Designing a nanobody against a bacterial toxin

An arginine projects from a strand of this target, a toxin from the Terrabacteria group, into a site it shares with glutamates, histidines and hydrophobic side chains. All structures and binding outcomes here are computed predictions, not measurements.

Target sequence: MTHWHLETSPQFDKTARKLDQQTLHRVRAHLDQVCELEDPRTRGKGLTGKLAGYWRYRIGDYRVIVEIRDHALVIIAITIGHRSGVY

Starting nanobody: EVQLVESGGRLVRTGGSLRLSCAASGLTSSSGYSSWFRQAPGKEREVVADIFWSDGYAWHADFVKGRFTISRDNAKNTVYLQMNSLKPEDTAVYYCARTVYDGTRSKRHWGQGTQVTVSS

Computed backbone of the complex, before any changes:
Amino acid sequence: MTHWHLETSPQFDKTARKLDQQTLHRVRAHLDQVCELEDPRTRGKGLTGKLAGYWRYRIGDYRVIVEIRDHALVIIAITIGHRSGVY
Amino acid sequence: EVQLVESGGRLVRTGGSLRLSCAASGLTSSSGYSSWFRQAPGKEREVVADIFWSDGYAWHADFVKGRFTISRDNAKNTVYLQMNSLKPEDTAVYYCARTVYDGTRSKRHWGQGTQVTVSS
């Protein structure tokens, strides 16, 4: 069974600390579930333009932008933001 | 400006050992991950190993597993590649790369490479 290592960036961590407990729990639970998928892309959307090659997950009103390193089985949560601020 | 300087590449005999270093300057954060790549003549550049600076989580490609070890020294902003049991097929230019998390994406910086030559 495939398991992905989750890495978070400093900017992700900074925003996550400001989230209410319930929202943070939902975000972490969603990312933990993604880390158990054989292909984490199946639950996300591939981005285009300046963010081509990156993926986005939607958790309620929040968006998490990730980088996926297949070789190392690592998912990097780079940014989390409210849908109005992430674009 | 982020700059990476590889060192340690040289001629060694089959079965020998070599340690590559990659010193970074111009970094404002210790986050992100470092990688070693190699490129042999006529071949595409291939990833050899990764290491994450936050927790030291490391990955090695199967073709070097058990022989090469990536490591880092946070105080010196330096990443290493210890290469043991060298084979002629390990002959390549070795590049270090540093990926930093910048805004909503990652940004990768490359060194100029260091030549490793393994003779029979």
């Amino acid at each position: 069974m495939t398991h992905w290592h989750l890495e978070t960036s400093p900017q992700f961590d900074k925003t996550a600390r400001k989230l209410d407990q319930q929202t943070l729990h939902r975000v972490r639970a969603h990312l933990d579930q993604v880390c158990e998928l054989e292909d984490p892309r199946t639950r996300g959307k591939g981005l285009t333009g300046k963010l081509a090659g990156y993926w986005r997950y939607r958790i309620g009103d929040y968006r998490v932008i990730v980088e996926i390193r297949d070789h190392a089985l690592v998912i990097i949560a780079i940014t989390i933001g409210h849908r109005s601020g992430v674009y | 400006e982020v700059q990476l300087v590889e060192s340690g590449g040289r001629l060694v005999r089959t079965g020998g050992s070599l340690r590559l270093s990659c010193a970074a300057s111009g970094l404002t954060s210790s986050s992100g991950y470092s990688s070693w790549f190699r490129q042999a003549p006529g071949k595409e550049r291939e990833v050899v190993a990764d290491i994450f600076w936050s927790d030291g989580y490391a990955w090695h490609a199967d073709f070097v597993k058990g022989r090469f070890t990536i490591s880092r020294d946070n105080a010196k902003n330096t990443v290493y590649l210890q290469m043991n049991s060298l084979k002629p097929e390990d002959t390549a230019v070795y590049y270090c790369a540093r990926t930093v998390y910048d805004g909503t994406r990652s940004k990768r910086h490359w060194g100029q490479g260091t030549q490793v030559t393994v003779s029979s």

Residues are numbered sequentially along each chain, not by an antibody scheme. The arginine is target R69, and it meets nanobody Y33 in CDR1 and D50 in CDR2, two of the three binding loops. Each candidate carries mutations made on the template, the best nanobody so far.

1. In CDR3, Y101 hydrogen-bonds to target E7 and rests against E7, S9 and I76, while T104 touches target I65 and T79. Is Y101S/T104I predicted to bind worse? Yes, far worse. The candidate cannot be placed reliably on the target, so its contacts are unknown. Serine probably cannot cover the surface that the ring does, though either mutation could be responsible.

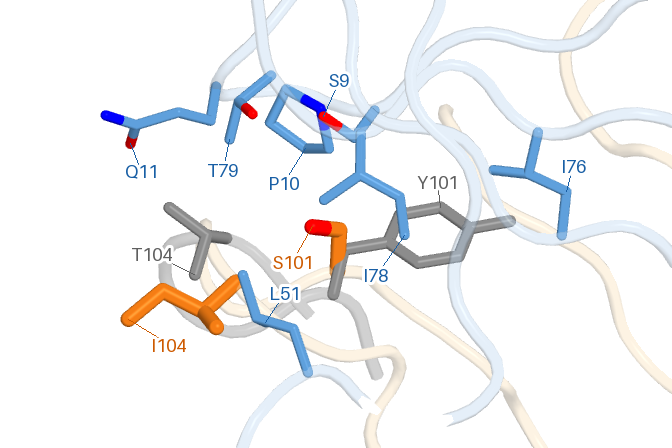
Y101S/T104I near target S9, I76 and T79, with old side chains gray, new ones orange and target residues blue. Here and below, any dashes link polar atoms that lie close in one sampled model; only those that persist from model to model count as bonds in the text.

2. S54 in CDR2 hydrogen-bonds to target E7, and the backbone of G103 in CDR3 bonds to target Q11 and T79. Could you tell me whether S54L/G103H improves predicted affinity? No, it drops sharply, and no dependable complex emerges. Leucine has no hydroxyl to offer E7, and histidine may crowd a turn that suits glycine.

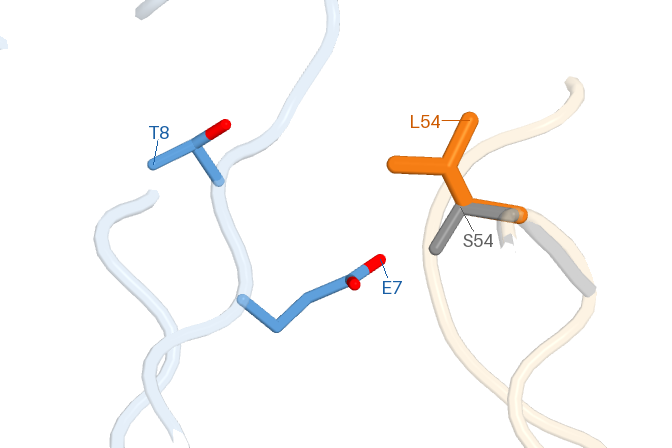
S54L beside target E7 and T8, with the candidate overlaid on the template's pose.

3. In CDR2, Y57 lies against target H5 and V74 and bonds to the A72 backbone, while W59 covers target H71 and A72 and bonds to the H71 backbone. What does Y57H/W59I do to target engagement? Probably much weaker engagement. The binding position becomes uncertain, perhaps because smaller side chains cannot supply the same broad packing and backbone hydrogen bonds.

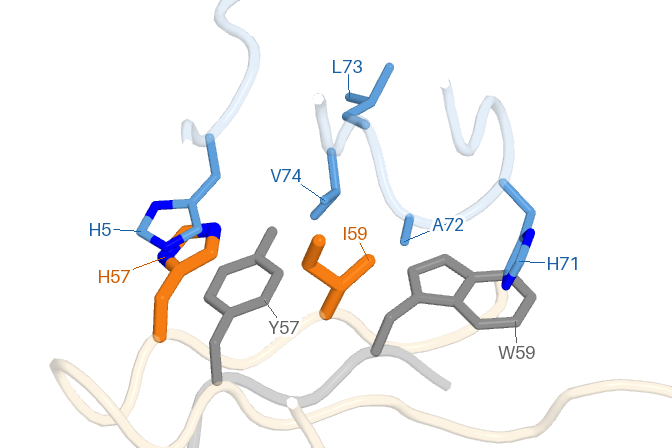
Y57H/W59I with target H5, H71, A72 and V74.

4. Nanobody D50 forms a salt bridge with target R69. Is D50E expected to bind worse? No, better. E50 keeps the bridge and also reaches target H71, with both a hydrogen bond and packing. The extra methylene seems to let the same charge serve both partners. This candidate becomes the template.

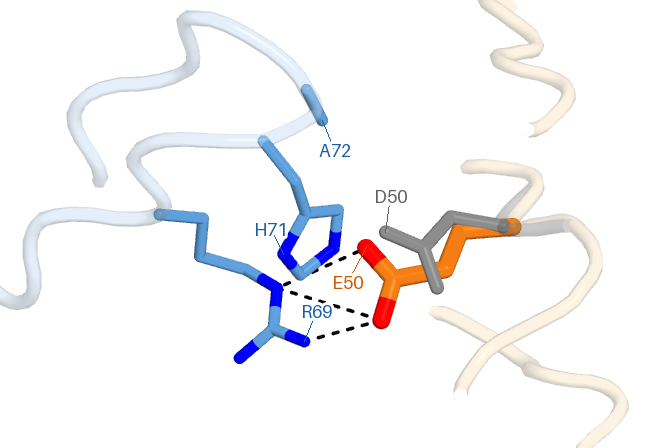
D50E with target R69, H71 and A72.

5. Nanobody Y101 now rests on target S9 and I76, and T104 on target I65 and T79. Does Y101T/T104W improve computed affinity? No, it falls steeply, with no convincing arrangement of the complex. Removing the tyrosine ring may again cost packing, or tryptophan may be too bulky for position 104.

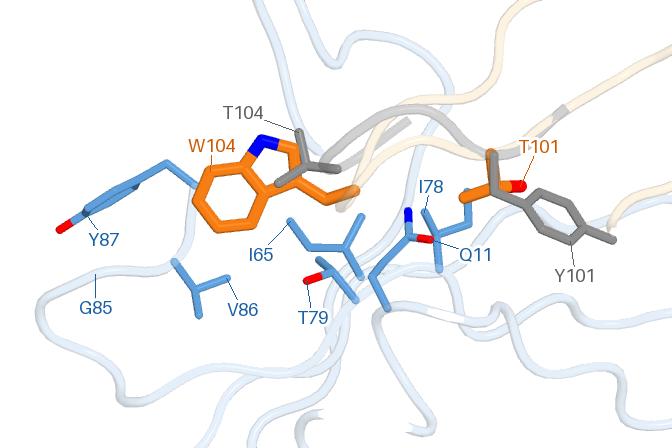
Y101T/T104W overlaid on the template's pose, near target Q11, I65, T79 and Y87.

6. Nanobody Y33 hydrogen-bonds to target E67 and R69 and leans on R69 and I76. What would you predict for engagement with Y33E? Probably far weaker engagement, and the candidate's placement is unreliable. An acid might seem a natural partner for R69, but here it likely sacrifices the ring's packing and repels target E67.

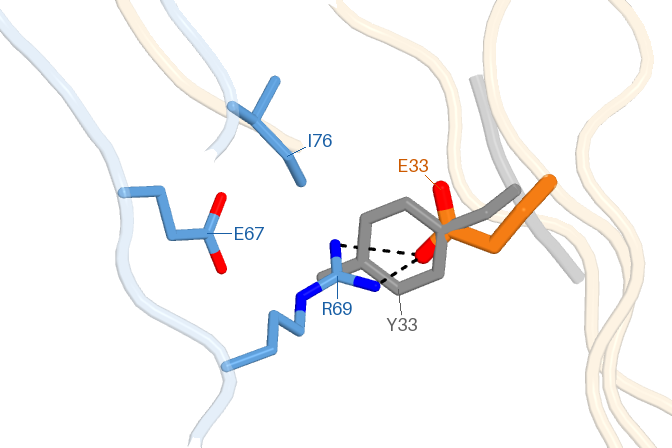
Y33E with target E67, R69 and I76.

7. D55 in CDR2 bonds to target H5 but sits near the like-charged E7, and nanobody Y57 contacts target H5, V74 and the A72 backbone. Is D55G/Y57Q predicted to bind worse? Yes, much worse. G55 has no lasting contact and Q57 keeps only H5. Despite some new contacts elsewhere, the losses at this edge apparently outweigh any relief from repulsion.

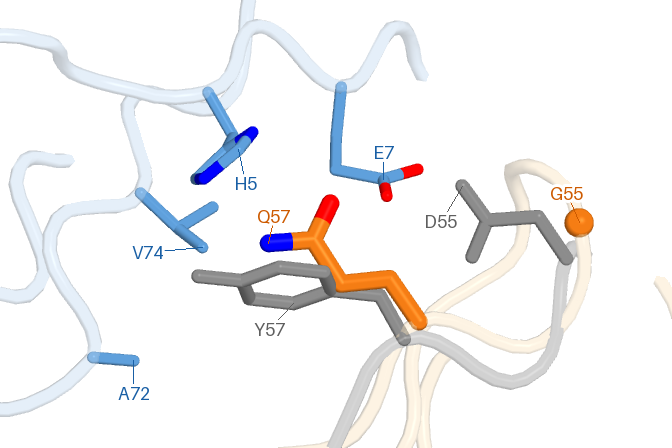
D55G/Y57Q with target H5, E7, A72 and V74.

8. In CDR3, D102 only grazes target Q11, while T104 sits against target I65 and T79. Can you say whether D102S/T104D improves predicted affinity? Yes, it improves. S102 has no steady partner, and D104 lies against target L51. Moving the acid toward the loop that carries target K50 might help, but no salt bridge appears and the contacts leave the gain unexplained. Both mutations join the template.

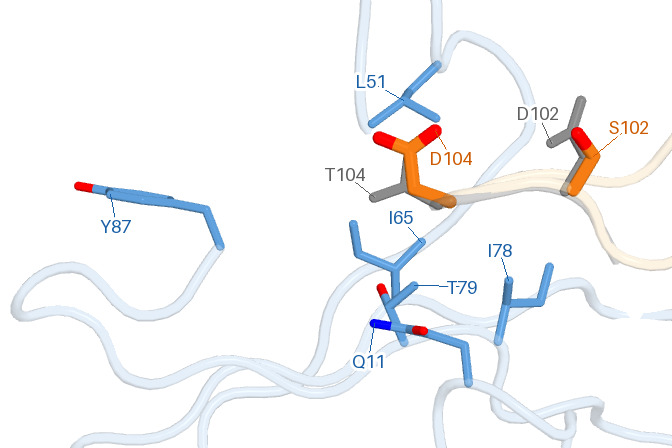
D102S/T104D with target Q11, L51, I65 and T79.

9. Nanobody Y57 now lies across target H5 and V74. What follows for engagement from Y57L? Probably weaker engagement. L57 touches H5 but loses V74. This lone mutation suggests that hydrophobicity is not enough, and that the ring's reach is what spans the two target strands.

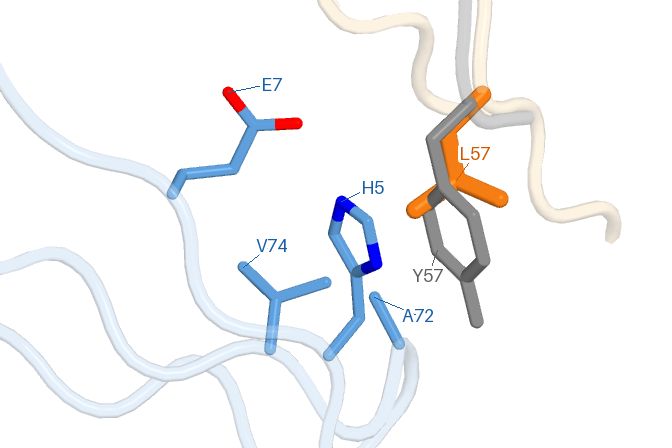
Y57L with target H5 and V74.

10. Nanobody E50 pairs with target R69, and both bonds to and presses against H71. Is the reversion E50D expected to bind worse? Yes, worse. D50 retains the salt bridge and the hydrogen bond but loses the packing against H71, which suggests that glutamate's length is useful as well as its charge.

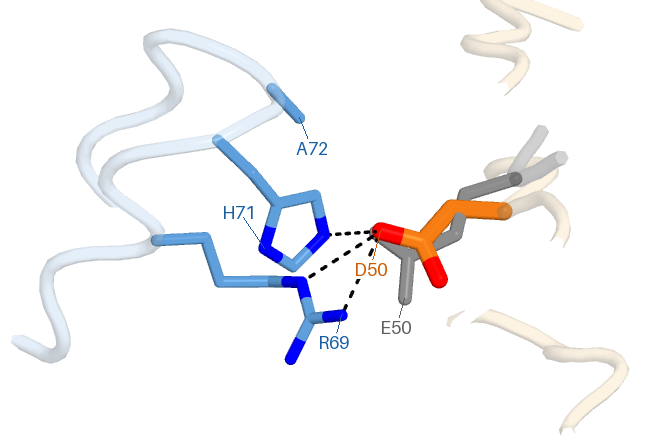
E50D with target R69, H71 and A72.

11. In CDR3, S102 has no consistent target contact, and R108 holds a positive charge close to target R69. Does S102R/R108E improve modelled affinity? Yes, it improves. R102 merely brushes target Q11, and E108 has no fixed partner. Nanobody Y33, E50 and R105 gain packing on target E67, R69 and K50 respectively, though E50 stops pressing on H71. Removing the repulsion near R69 is a plausible cause, but neither mutation is tested alone. Both enter the template.

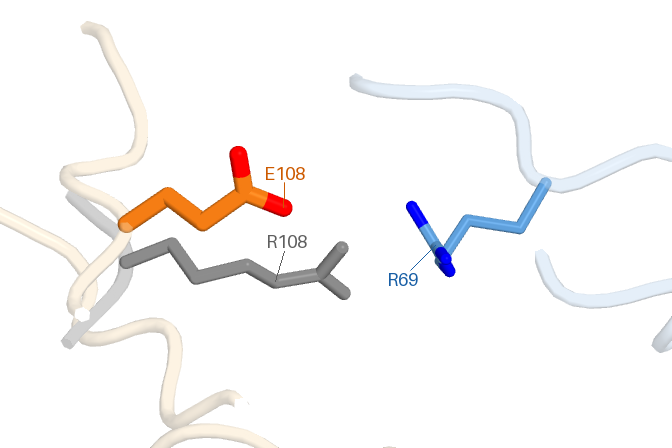
R108E with target R69.

12. F52 in CDR2 covers target E7, V74 and I76, and nanobody D104 touches target L51. How should F52W/D104T affect engagement? Probably much weaker engagement. W52 keeps the same partners, while T104 touches target T79 and bonds through its backbone to Y54. Nanobody Y33, however, loses target E67 and I76. The larger ring may displace Y33, and giving up D104 may also cost something.

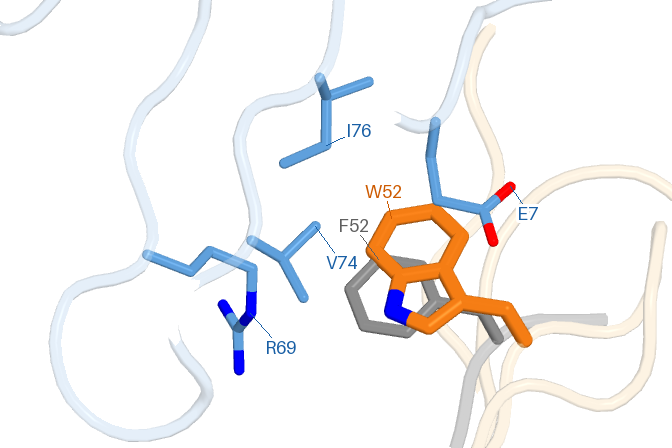
F52W with target E7, R69, V74 and I76.

13. Nanobody W59 covers target H71 and A72 and bonds to the H71 backbone, while R102 skims target Q11. Is W59L/R102T predicted to bind worse? Yes, far worse. L59 reaches only A72, and T102 makes no stable contact. Leucine lacks both the broad face and the NH donor of tryptophan, making position 59 the likelier cause, although nanobody G103 also loses its bond to Q11.

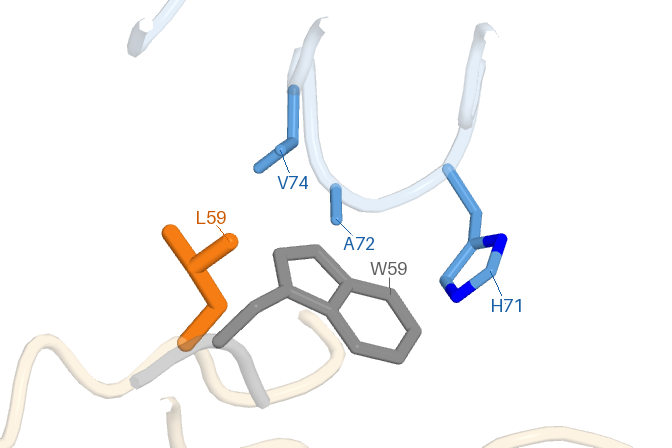
W59L with target H71, A72 and V74.

14. Nanobody Y33 bonds to target E67 and R69 and touches both, along with I76. R105 in CDR3 bonds to the target K50 backbone and lies along K50 and Y54. Would you expect Y33L/R105G to improve affinity? No, predicted affinity drops. L33 keeps only its packing on R69, and G105 hardly reaches target L51, Y54 and I78. New hydrogen bonds from nanobody Y101 to target Q11 and E67 may cushion these losses.

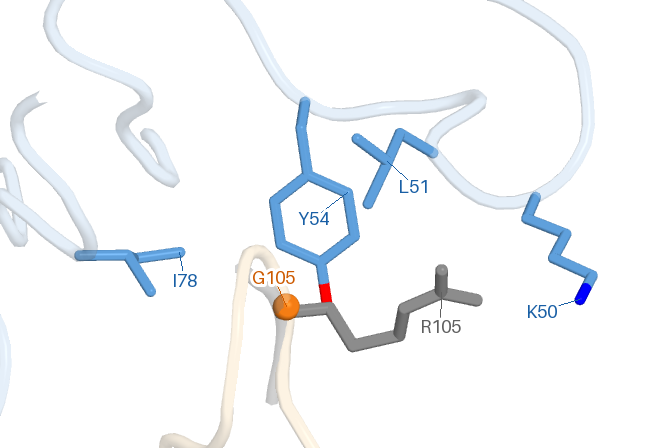
R105G with target K50, L51, Y54 and I78.

15. Nanobody E50 pairs with and lies against target R69 and bonds to H71, while D104 touches target L51. What do you predict for engagement with E50D/D104T? Probably far weaker engagement. D50 keeps the polar contacts without the packing, and T104 returns to target I65 and T79. The drop exceeds that for E50D alone, hinting that D104 matters, though the templates differ.

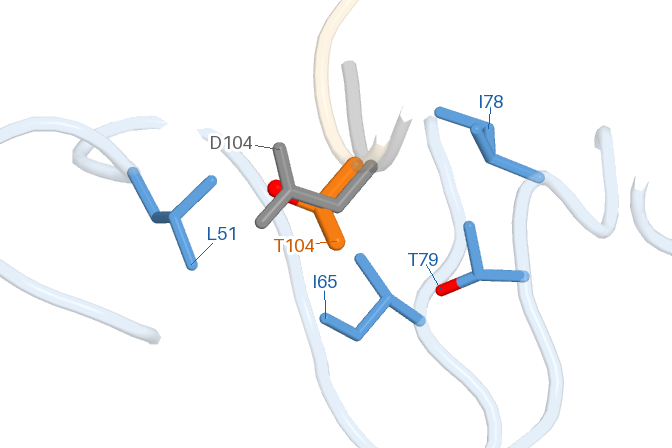
D104T with target L51, I65, I78 and T79.

16. G32 in CDR1 just brushes target E7, and nanobody F52 rests on target E7, V74 and I76. Is G32A/F52H expected to bind worse? No, about equally. A32 still only grazes E7. H52 touches E7 and V74 and gains a hydrogen bond to E7, which may offset its lost contact with I76. The template stays as it is.

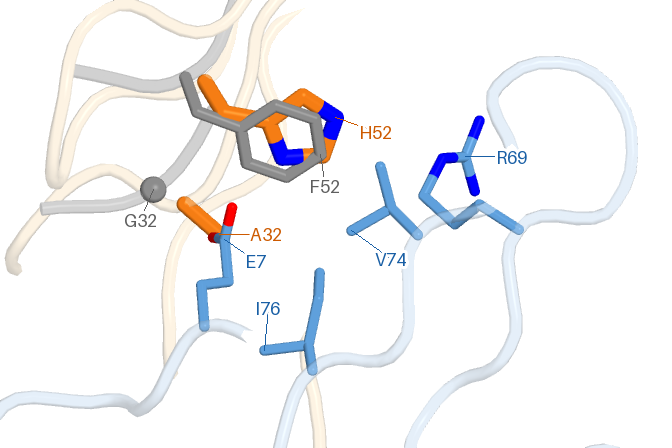
G32A/F52H with target E7, V74 and I76.

17. Nanobody E50 holds target R69 through a salt bridge and packing, and H71 through a hydrogen bond. Could you tell me whether E50L improves computed affinity? No, it drops greatly, and no trustworthy binding position is found. Leucine offers similar bulk without the carboxylate, so it probably leaves R69 short of a counter-charge.

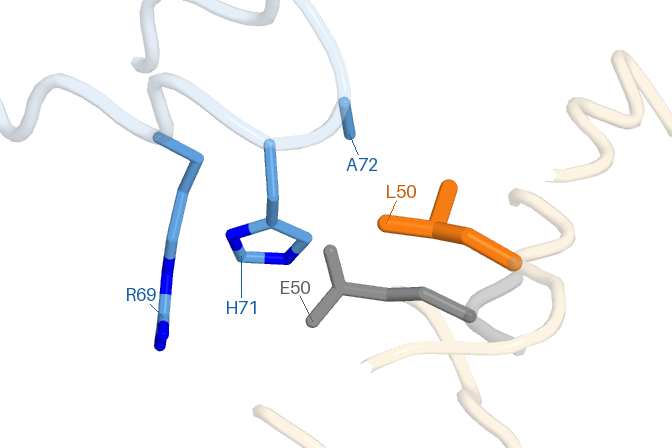
E50L with target R69, H71 and A72.

18. Nanobody Y57 spans target H5 and V74, and D104 meets target L51. What is the consequence of Y57G/D104G for engagement? Probably much weaker engagement. G57 has no persistent contact, and G104 trades L51 for a backbone bond to target Q11. Two glycines remove packing surface and may also make the loops costlier to hold in place.

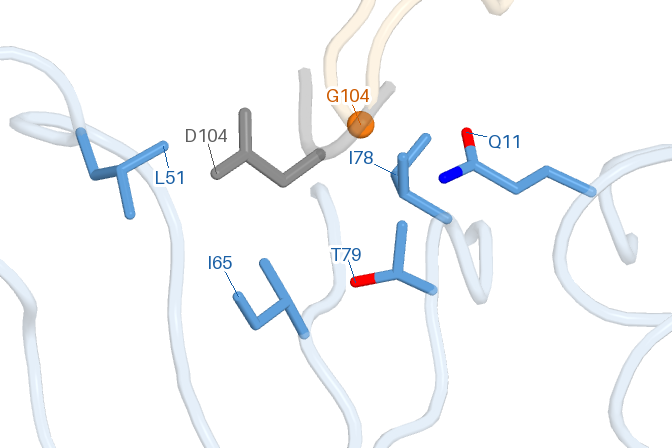
D104G with target Q11, L51 and T79.

19. Nanobody G32 scarcely touches target E7, while W59 lies over target H71 and A72 and bonds to the H71 backbone. Is G32Y/W59N predicted to bind worse? Yes, far worse. Y32 settles on target S9 and I76, N59 only skims A72, and the nanobody shifts, with its Y33 leaving target E67. Added bulk at one spot and a lost anchor at another may together pull the interface out of register.

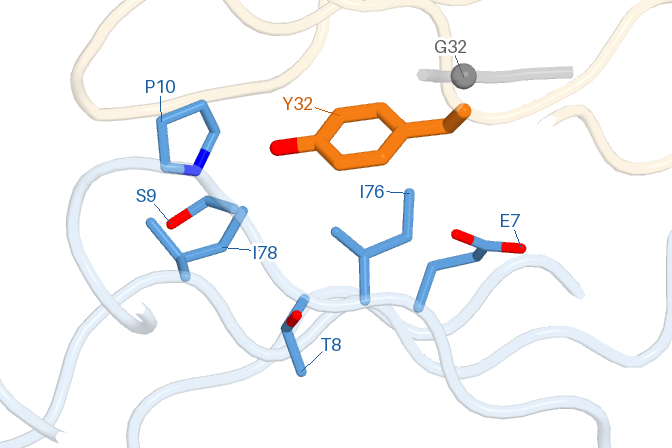
G32Y near target E7, S9 and I76, with the template overlaid on the candidate's pose.

The best design overall is candidate 11, which carries D50E/D102R/T104D/R108E relative to the start. It is predicted to bind far better than the starting nanobody, and its interface is modelled with confidence.

Final nanobody: EVQLVESGGRLVRTGGSLRLSCAASGLTSSSGYSSWFRQAPGKEREVVAEIFWSDGYAWHADFVKGRFTISRDNAKNTVYLQMNSLKPEDTAVYYCARTVYRGDRSKEHWGQGTQVTVSS

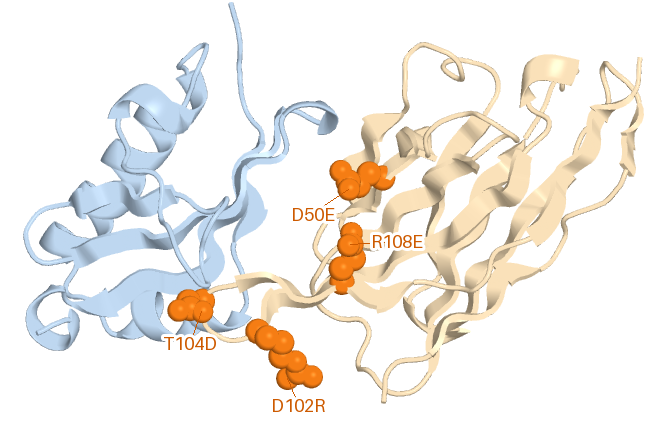
The final complex, with the target pale blue, the nanobody pale orange and side chains that differ from the start as orange spheres.

Around target R69, the predictions favor an acid at nanobody position 50, with glutamate ahead of aspartate and far ahead of leucine. They favor tyrosine at nanobody position 33, where it can bond to both target E67 and R69 while covering I76, and they strongly disfavor glutamate there. Keeping positive charge away from nanobody position 108 also appears useful, though that evidence comes from a paired mutation.

Along the target surface formed by H5, E7, H71, A72, V74 and I76, the predictions favor aromatic side chains. Nanobody Y57 has direct support, while W59 and Y101 are supported by paired mutations only. Nanobody position 52 suits phenylalanine and tolerates histidine alongside G32A, whereas the candidate with tryptophan fares poorly.

In CDR3, the favored design presents G103, D104 and R105 to target Q11, L51, K50 and Y54, while nanobody position 102 makes little contact. Overall, the predictions advise against shrinking nanobody Y33, Y57, W59 or Y101, shortening or neutralizing the acid at position 50 and, less certainly, putting large side chains in place of nanobody G32 or G103.